The target is a nitroreductase family protein from an unclassified Anaerobiospirillum.

Target sequence: MNFNDLLSSRYSCRKFAPTALEKETIDQLLQAGRLAPSACNAQPYFFYAVGPESMARLDECRKWYGAPNMILGCIDTEDYGWQRESDGAVFSSFDIGLAMSQMALKATELNLGSCFIASFDPEQIKRILGLPEYHMPYIALVLGHAQMGPNDNHYLRQSPDKLYSLMP

Starting minibinder sequence: GLTAEERRQARAELLTPEGQARGLEVFRKQAPESRLSDEEFLERFRAELNSPVDEEDDPDLDDFVEHGNIVNMMIQ

Predicted starting complex, target first:
């Protein structure tokens, strides 16, 4: 699969087979995220690879499309990484996005389904998984073998006129 | 969680003019600075609601109906 096909093929999968992913597969996804750039190369985040037993417990706080696995991206509340001097901006959430987008593309290359989930209560996840106080769940990527294709909304992309302009 | 019948009914109701107005209201509350026009958002909203779904397990629709959370229903 060439890279443009990969970019086109990634979609938000919302139904998964219950078959757990192999440890080696999870390692490849985590490695893809490990290779992402970050501001000052600070890598100001932490990832939890969550397996089927823990996913079953997480059903208490919401449903996860039947996914057997998840990678949970956390902000480290004691290390937000590089801060821009001019305006005080921090980039930990941006850096997580770079890493986890690479994980989603890697999942697609491996013929896996994935979906980002933002709507959850971070405190419930912390309690259920027993996370340290300084790891704040920020975004989840659920993963598995896909049982459903993309929906029609997937194909609706903002026109270039509304997204970018070329500056001379 | 909703039943499959409740999900079918909720989708049908959300596709009415009144349901679309409700979806837009939620969007404007949760993304107040968005430059999407009403019709640009509604095109996406209708596309989501008209897509094939698993009526037995649709947590995004459940979350929207029960709590007003639109973000996961619309992530693409």
């Amino acid at each position: 699969m060439n890279f443009n096909d990969l970019l086109s093929s990634r979609y938000s999968c919302r139904k998964f087979a219950p078959t757990a992913l192999e440890k080696e597969t999870i390692d490849q996804l985590l490695q893809a995220g490990r290779l992402a750039p970050s501001a000052c190369n600070a890598q100001p985040y932490f990832f939890y690879a969550v397996g089927p037993e823990s996913m079953a417990r997480l059903d208490e706080c919401r449903k996860w499309y039947g996914a057997p696995n998840m990678i949970l991206g956390c902000i480290d509340t004691e290390d937000y990484g590089w801060q821009r001097e001019s305006d005080g901006a921090v980039f930990s959430s941006f850096d997580i996005g770079l890493a986890m987008s690479q994980m989603a593309l890697k999942a697609t290359e491996l013929n896996l389904g994935s979906c980002f989930i933002a709507s959850f209560d971070p405190e419930q996840i912390k309690r259920i998984l027993g996370l340290p106080e300084y790891h704040m769940p920020y975004i989840a990527l659920v993963l598995g073998h896909a049982q459903m294709g993309p929906n029609d909304n997937h194909y609706l992309r903002q026109s270039p006129d509304k997204l970018y302009s070329l500056m001379p | 969680g909703l039943t499959a019948e409740e999900r079918r009914q909720a989708r049908a109701e959300l596709l009415t003019p009144e349901g679309q107005a409700r979806g837009l209201e939620v969007f404007r509350k949760q993304a107040p600075e968005s430059r999407l026009s009403d019709e640009e958002f509604l095109e996406r909203f209708r596309a989501e609601l008209n897509s094939p779904v698993d009526e037995e397990d649709d947590p995004d629709l459940d979350d929207f109906v029960e709590h007003g959370n639109i973000v996961n229903m619309m992530i693409q």

All structures and binding effects described here are computed predictions, and nothing has been measured.

The first design combines E43D, E48K, V53Y and D54N, and is predicted to strongly destabilize the complex. In the parent sequence, binder E48 hydrogen bonds to target N151 and N153, and binder D54 forms a salt bridge with target K15. Replacing these carboxylates may break those links, but the variant cannot be placed reliably on the target. The parent sequence stays.

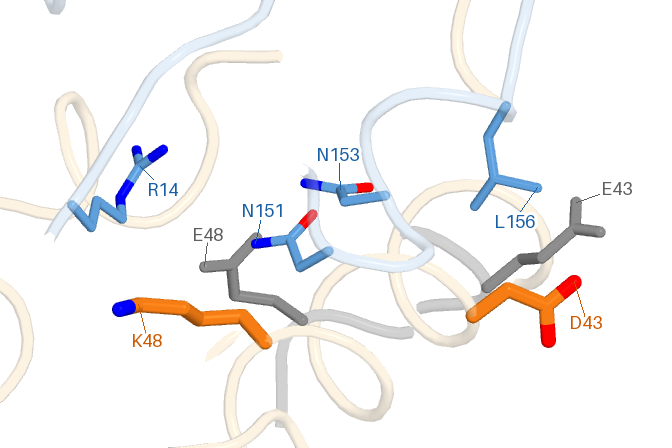
E48K and E43D are shown with target R14, N151, N153 and L156, with old side chains gray, new ones orange and target residues blue. Here and below, any dashes link polar atoms that lie close in one sampled model; some don't hold up in repeat predictions, and the text doesn't count them.

With S51E, V53A, D57F and N72Q, the predicted complex is much less stable, and the changes are dropped. Binder N72 hydrogen bonds to the backbone of target F116, A118 and S119. Glutamine's longer reach may spoil that fit, though the variant has no dependable pose to confirm this.

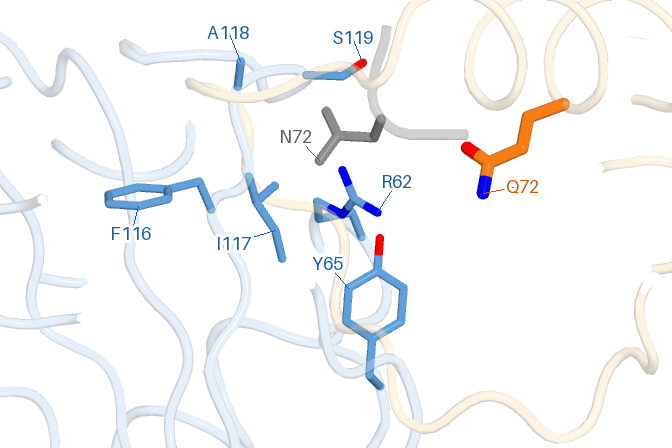
N72Q is overlaid on the parent's pose near target F116, I117, A118 and S119.

S51R, D57Y, V71R and I75Q are together predicted to destabilize the complex greatly, and are discarded. Binder S51 and V71 rest against target N151 and S119, respectively. Arginines may be too bulky there, or repelled by this arginine-rich site, but the new arrangement is uncertain.

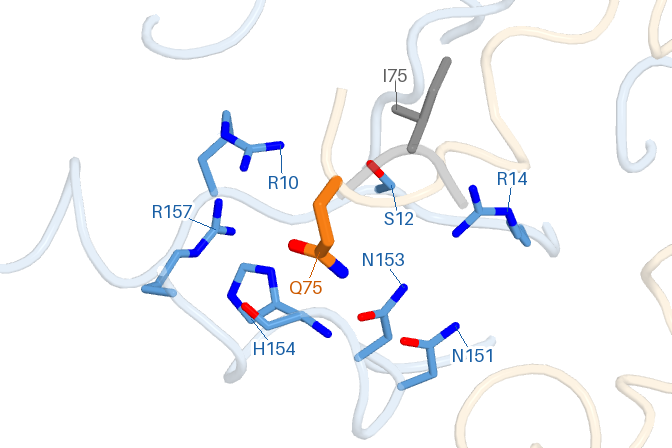
I75Q is overlaid on the parent's pose near target R10, S12 and R14.

A design carrying R7K, D57N and D58S is predicted to stabilize the complex and becomes the parent sequence. Where binder D57 only grazes the target, N57 lies against target Y65 and G66 and makes a backbone-to-backbone hydrogen bond with Y65. Binder S58 also meets that tyrosine, while position 7 makes no lasting contact. The less acidic loop seems to settle closer, outweighing lost salt bridges from binder D54 to target K15 and from binder D60 to target R14 and R62.

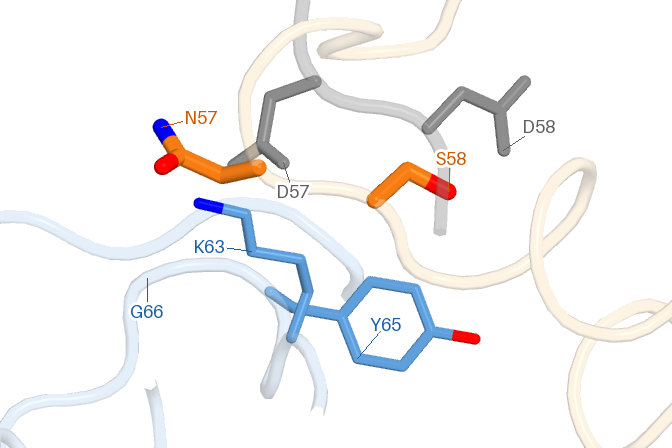
D57N and D58S appear with target K63, Y65 and G66.

M74D, I75F and Q76Y leave the predicted stability about the same and are not adopted. Binder D74 gains a salt bridge to target R62, and binder F75 extends its packing from target F116 to A118 and I139. Binder Y76 keeps its backbone bonds but loses glutamine's hydrogen bond to target N151. Gains and losses may cancel.

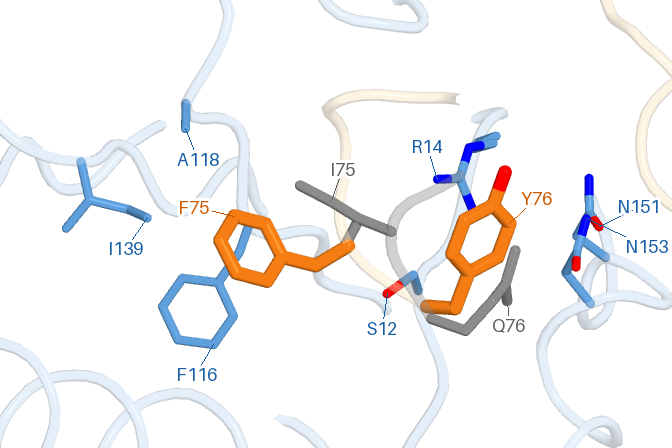
Q76Y and I75F appear with target R14, F116, A118, I139, N151 and N153.

Pairing E40L with I75N is predicted to destabilize the complex, so neither is kept. Leucine cannot form binder E40's salt bridge to target K162, and asparagine is a polar substitute for binder I75 against target F116. Either loss could matter, and the variant's placement is unresolved.

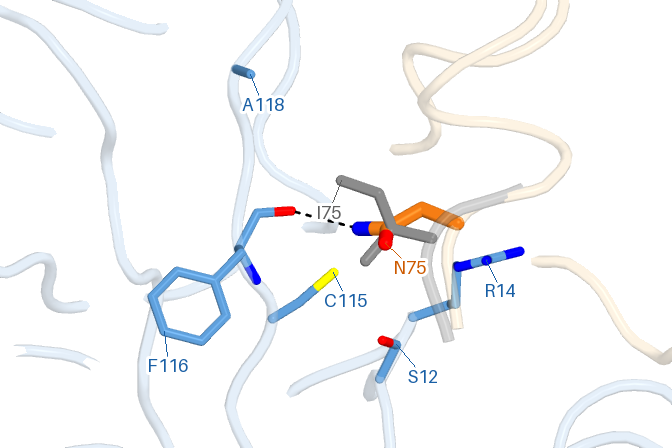
I75N is shown with target S12, R14 and F116.

E43Q and A47V are predicted to stabilize the complex greatly, and both enter the parent sequence. In the binder's third helix, A47 touches target D152 and N153, and the larger valine also reaches N151. Binder position 43 loses its contact with target L156, while binder Q76 trades hydrogen bonds with target N151 and R157 for the backbone of H154. Fuller packing by valine is a plausible cause, but neither change is tested alone.

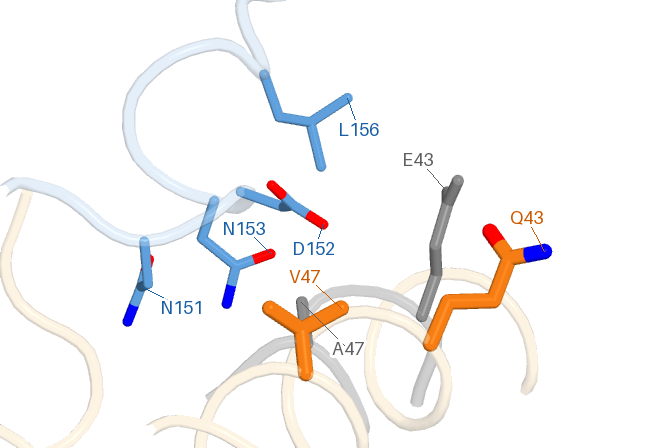
A47V and E43Q appear with target N151, D152, N153 and L156.

For E48S, S58A, M73L and Q76N, the prediction is a destabilized complex, and the parent sequence stands. Binder S48 still hydrogen bonds to target N153 but no longer to N151. Binder N76 loses the bond to target H154's backbone, and binder I75 loses its backbone bond to target S12. The shorter side chains probably lack the necessary reach.

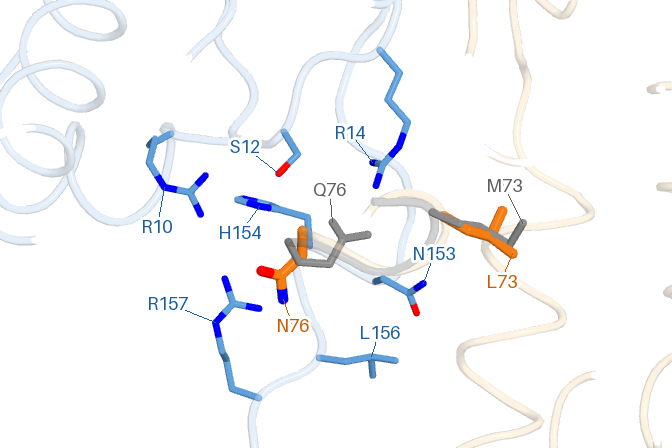
Q76N and M73L appear with target R10, R14, N153 and H154.

Combining N57D, D63N and M73L is predicted to destabilize the complex sharply, and the design is set aside. It restores a negative charge beside target Y65 and removes the one that pairs binder D63 with target R62. Both could hurt, although no trustworthy pose emerges.

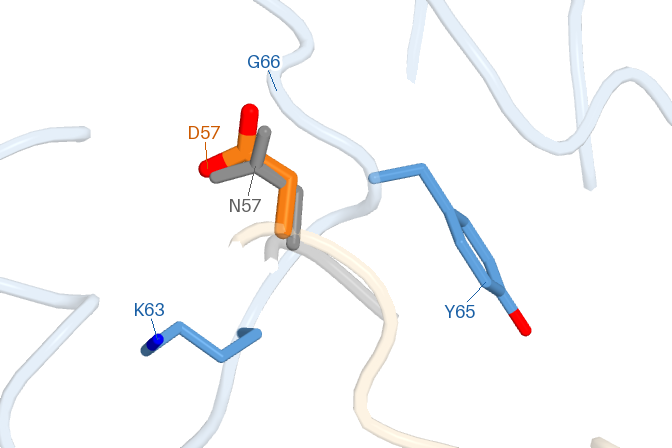
N57D is shown with target K63, Y65 and G66.

E48Y, E56W, S58W and M74N bring a large predicted destabilization and are not retained. Large rings replace binder E48, which bonds to target N151 and N153, and the small binder S58 against target Y65. Crowding and lost hydrogen bonds are possible causes, but the new contacts cannot be assigned.

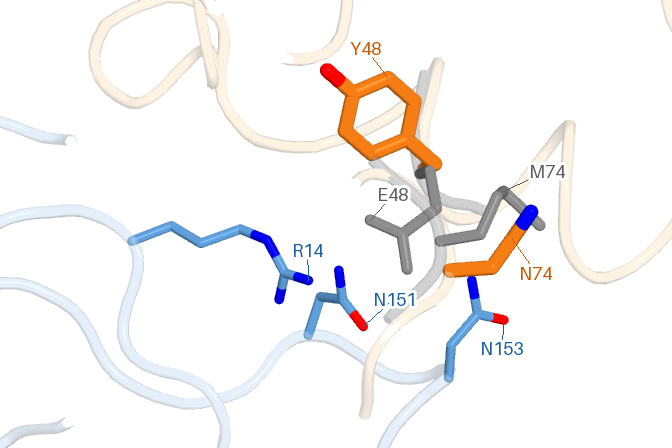
E48Y and M74N appear with target R14, N151 and N153.

The design with S51P and Q76Y is predicted to strongly destabilize the complex and is dropped. Binder S51 lies against target N151, whereas proline makes no steady contact. Binder Y76 still packs against target N153 and H154. Because Q76Y is tolerated in an earlier combination, suspicion falls on proline, which restricts the backbone and lacks serine's hydroxyl.

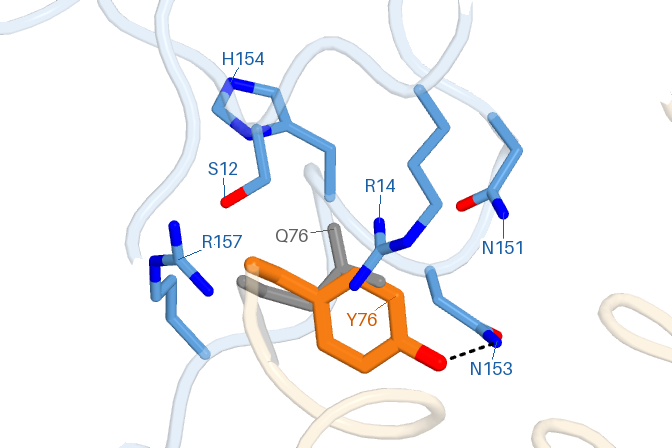
Q76Y is shown with target N151, N153, H154 and R157.

Together, E13D, E25A, E55L and N69V are predicted to stabilize the complex, and all join the parent sequence. Binder position 69 only brushes target S119 before and after, and the others make no lasting contact. Binder D60 regains its salt bridge with target R14, but that also happens in some rejected designs, so the contacts do not explain the gain well.

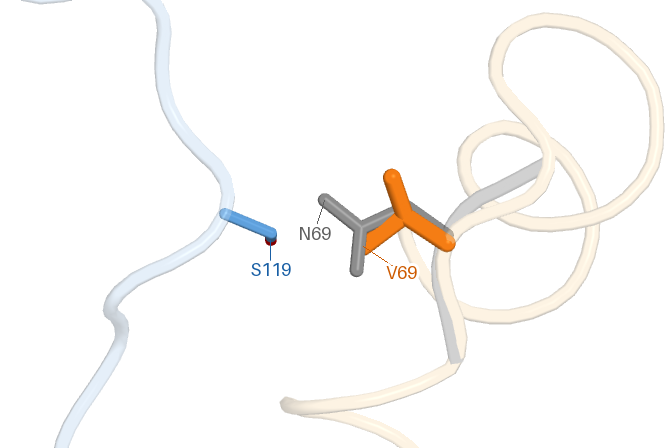
N69V is shown with target S119.

R44Y with N72V is predicted to destabilize the complex, leaving the parent sequence in place. Binder Y44 preserves arginine's contacts with target N153 and L156. Binder V72 keeps its backbone bond to target R14 but loses the hydrogen bonds to target F116, A118 and S119. The missing amide is the likelier cause.

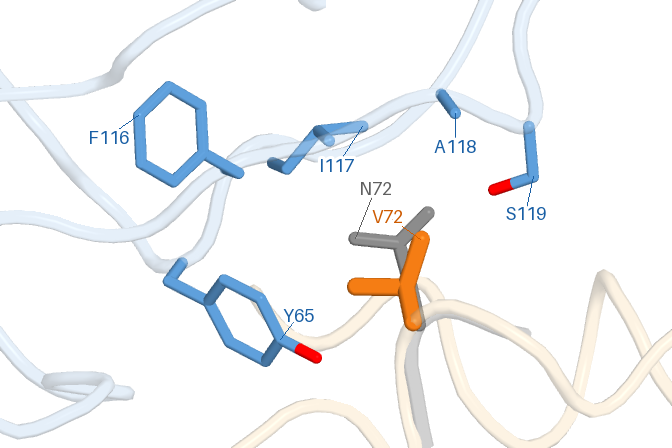
N72V appears with target Y65, F116, I117, A118 and S119.

Making D63E and N72R gives a far less stable predicted complex, and neither is carried forward. Binder E63 retains aspartate's links to target R62 and S119. Binder R72 still bonds to target S119, but loses its hold on the target backbone and brings a positive charge near target R62. Repulsion probably compounds the lost bonds, and binder V71 and I75 lose packing too.

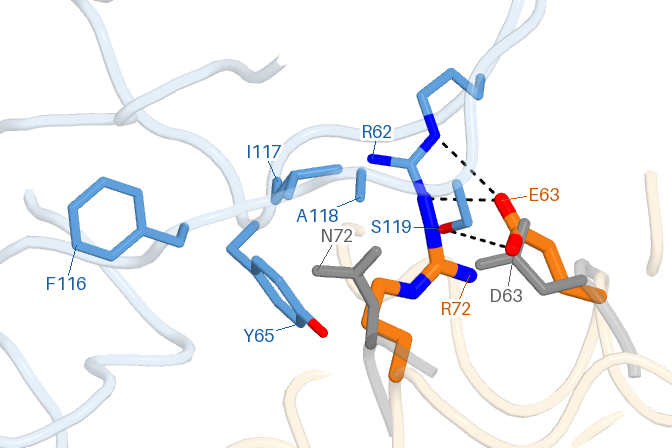
N72R and D63E appear with target R62, F116, A118 and S119.

P59R, D60I, N72M and I75T are predicted to destabilize the complex severely and are discarded. Isoleucine cannot reproduce binder D60's salt bridge to target R14 or its hydrogen bond to target Y65, and methionine lacks binder N72's amide. Binder position 59 also gains a positive charge where proline meets target K63. These are all candidate causes, as the variant's binding geometry is unclear.

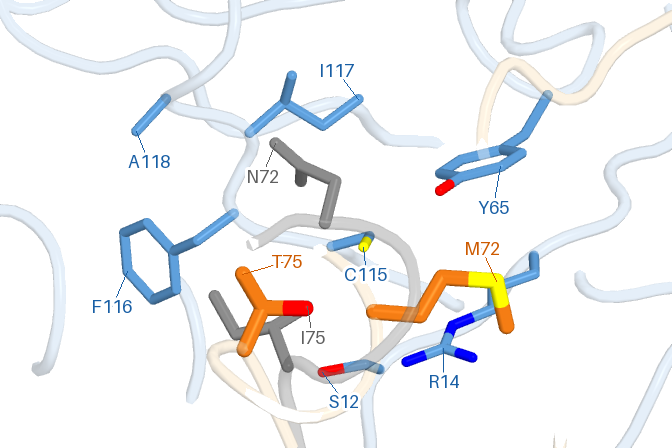
N72M and I75T appear with target S12, R14, F116, I117 and A118.

The best design overall carries R7K, E13D, E25A, E43Q, A47V, E55L, D57N, D58S and N69V, and is predicted to form a much more stable complex than the starting binder.

Final sequence: GLTAEEKRQARADLLTPEGQARGLAVFRKQAPESRLSDEEFLQRFRVELNSPVDLENSPDLDDFVEHGVIVNMMIQ

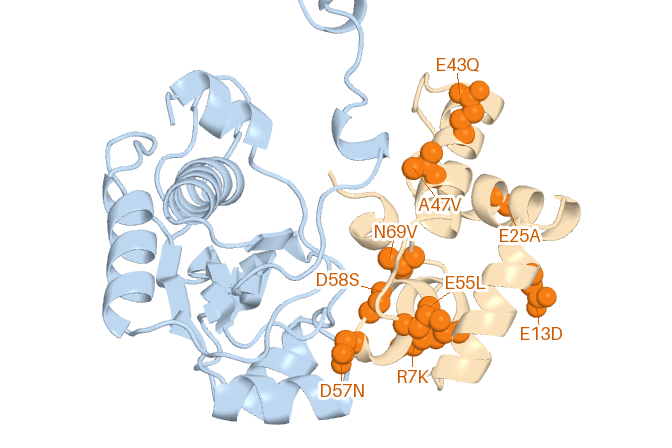
The whole final complex has the target in pale blue and the binder in pale orange, with side chains that differ from the start as orange spheres.

For this target, the predictions favor a largely polar interface with closely fitted side chains. Against target N151 to L156, they favor binder V47 for compact packing, E48 for hydrogen bonding at full reach and a small S51, with R44 packing alongside. Around target Y65, they favor neutral, modestly sized N57 and S58 on the binder, while acidic binder D60 and D63 pair with target R14 and R62. In the binder's tail, they favor N72's short amide against the backbone of target F116, A118 and S119, a hydrophobic residue at 75 against target F116, and glutamine or possibly tyrosine at 76. The tail's own backbone bonds to target R10, S12, R14 and R157.

The predictions argue against replacing binder N72 or E48, neutralizing D60 or D63, putting proline at 51 or a polar residue at 75, and adding positive charge near the target's arginines and lysines. Since every design combines several changes, each preference for a single position remains an inference.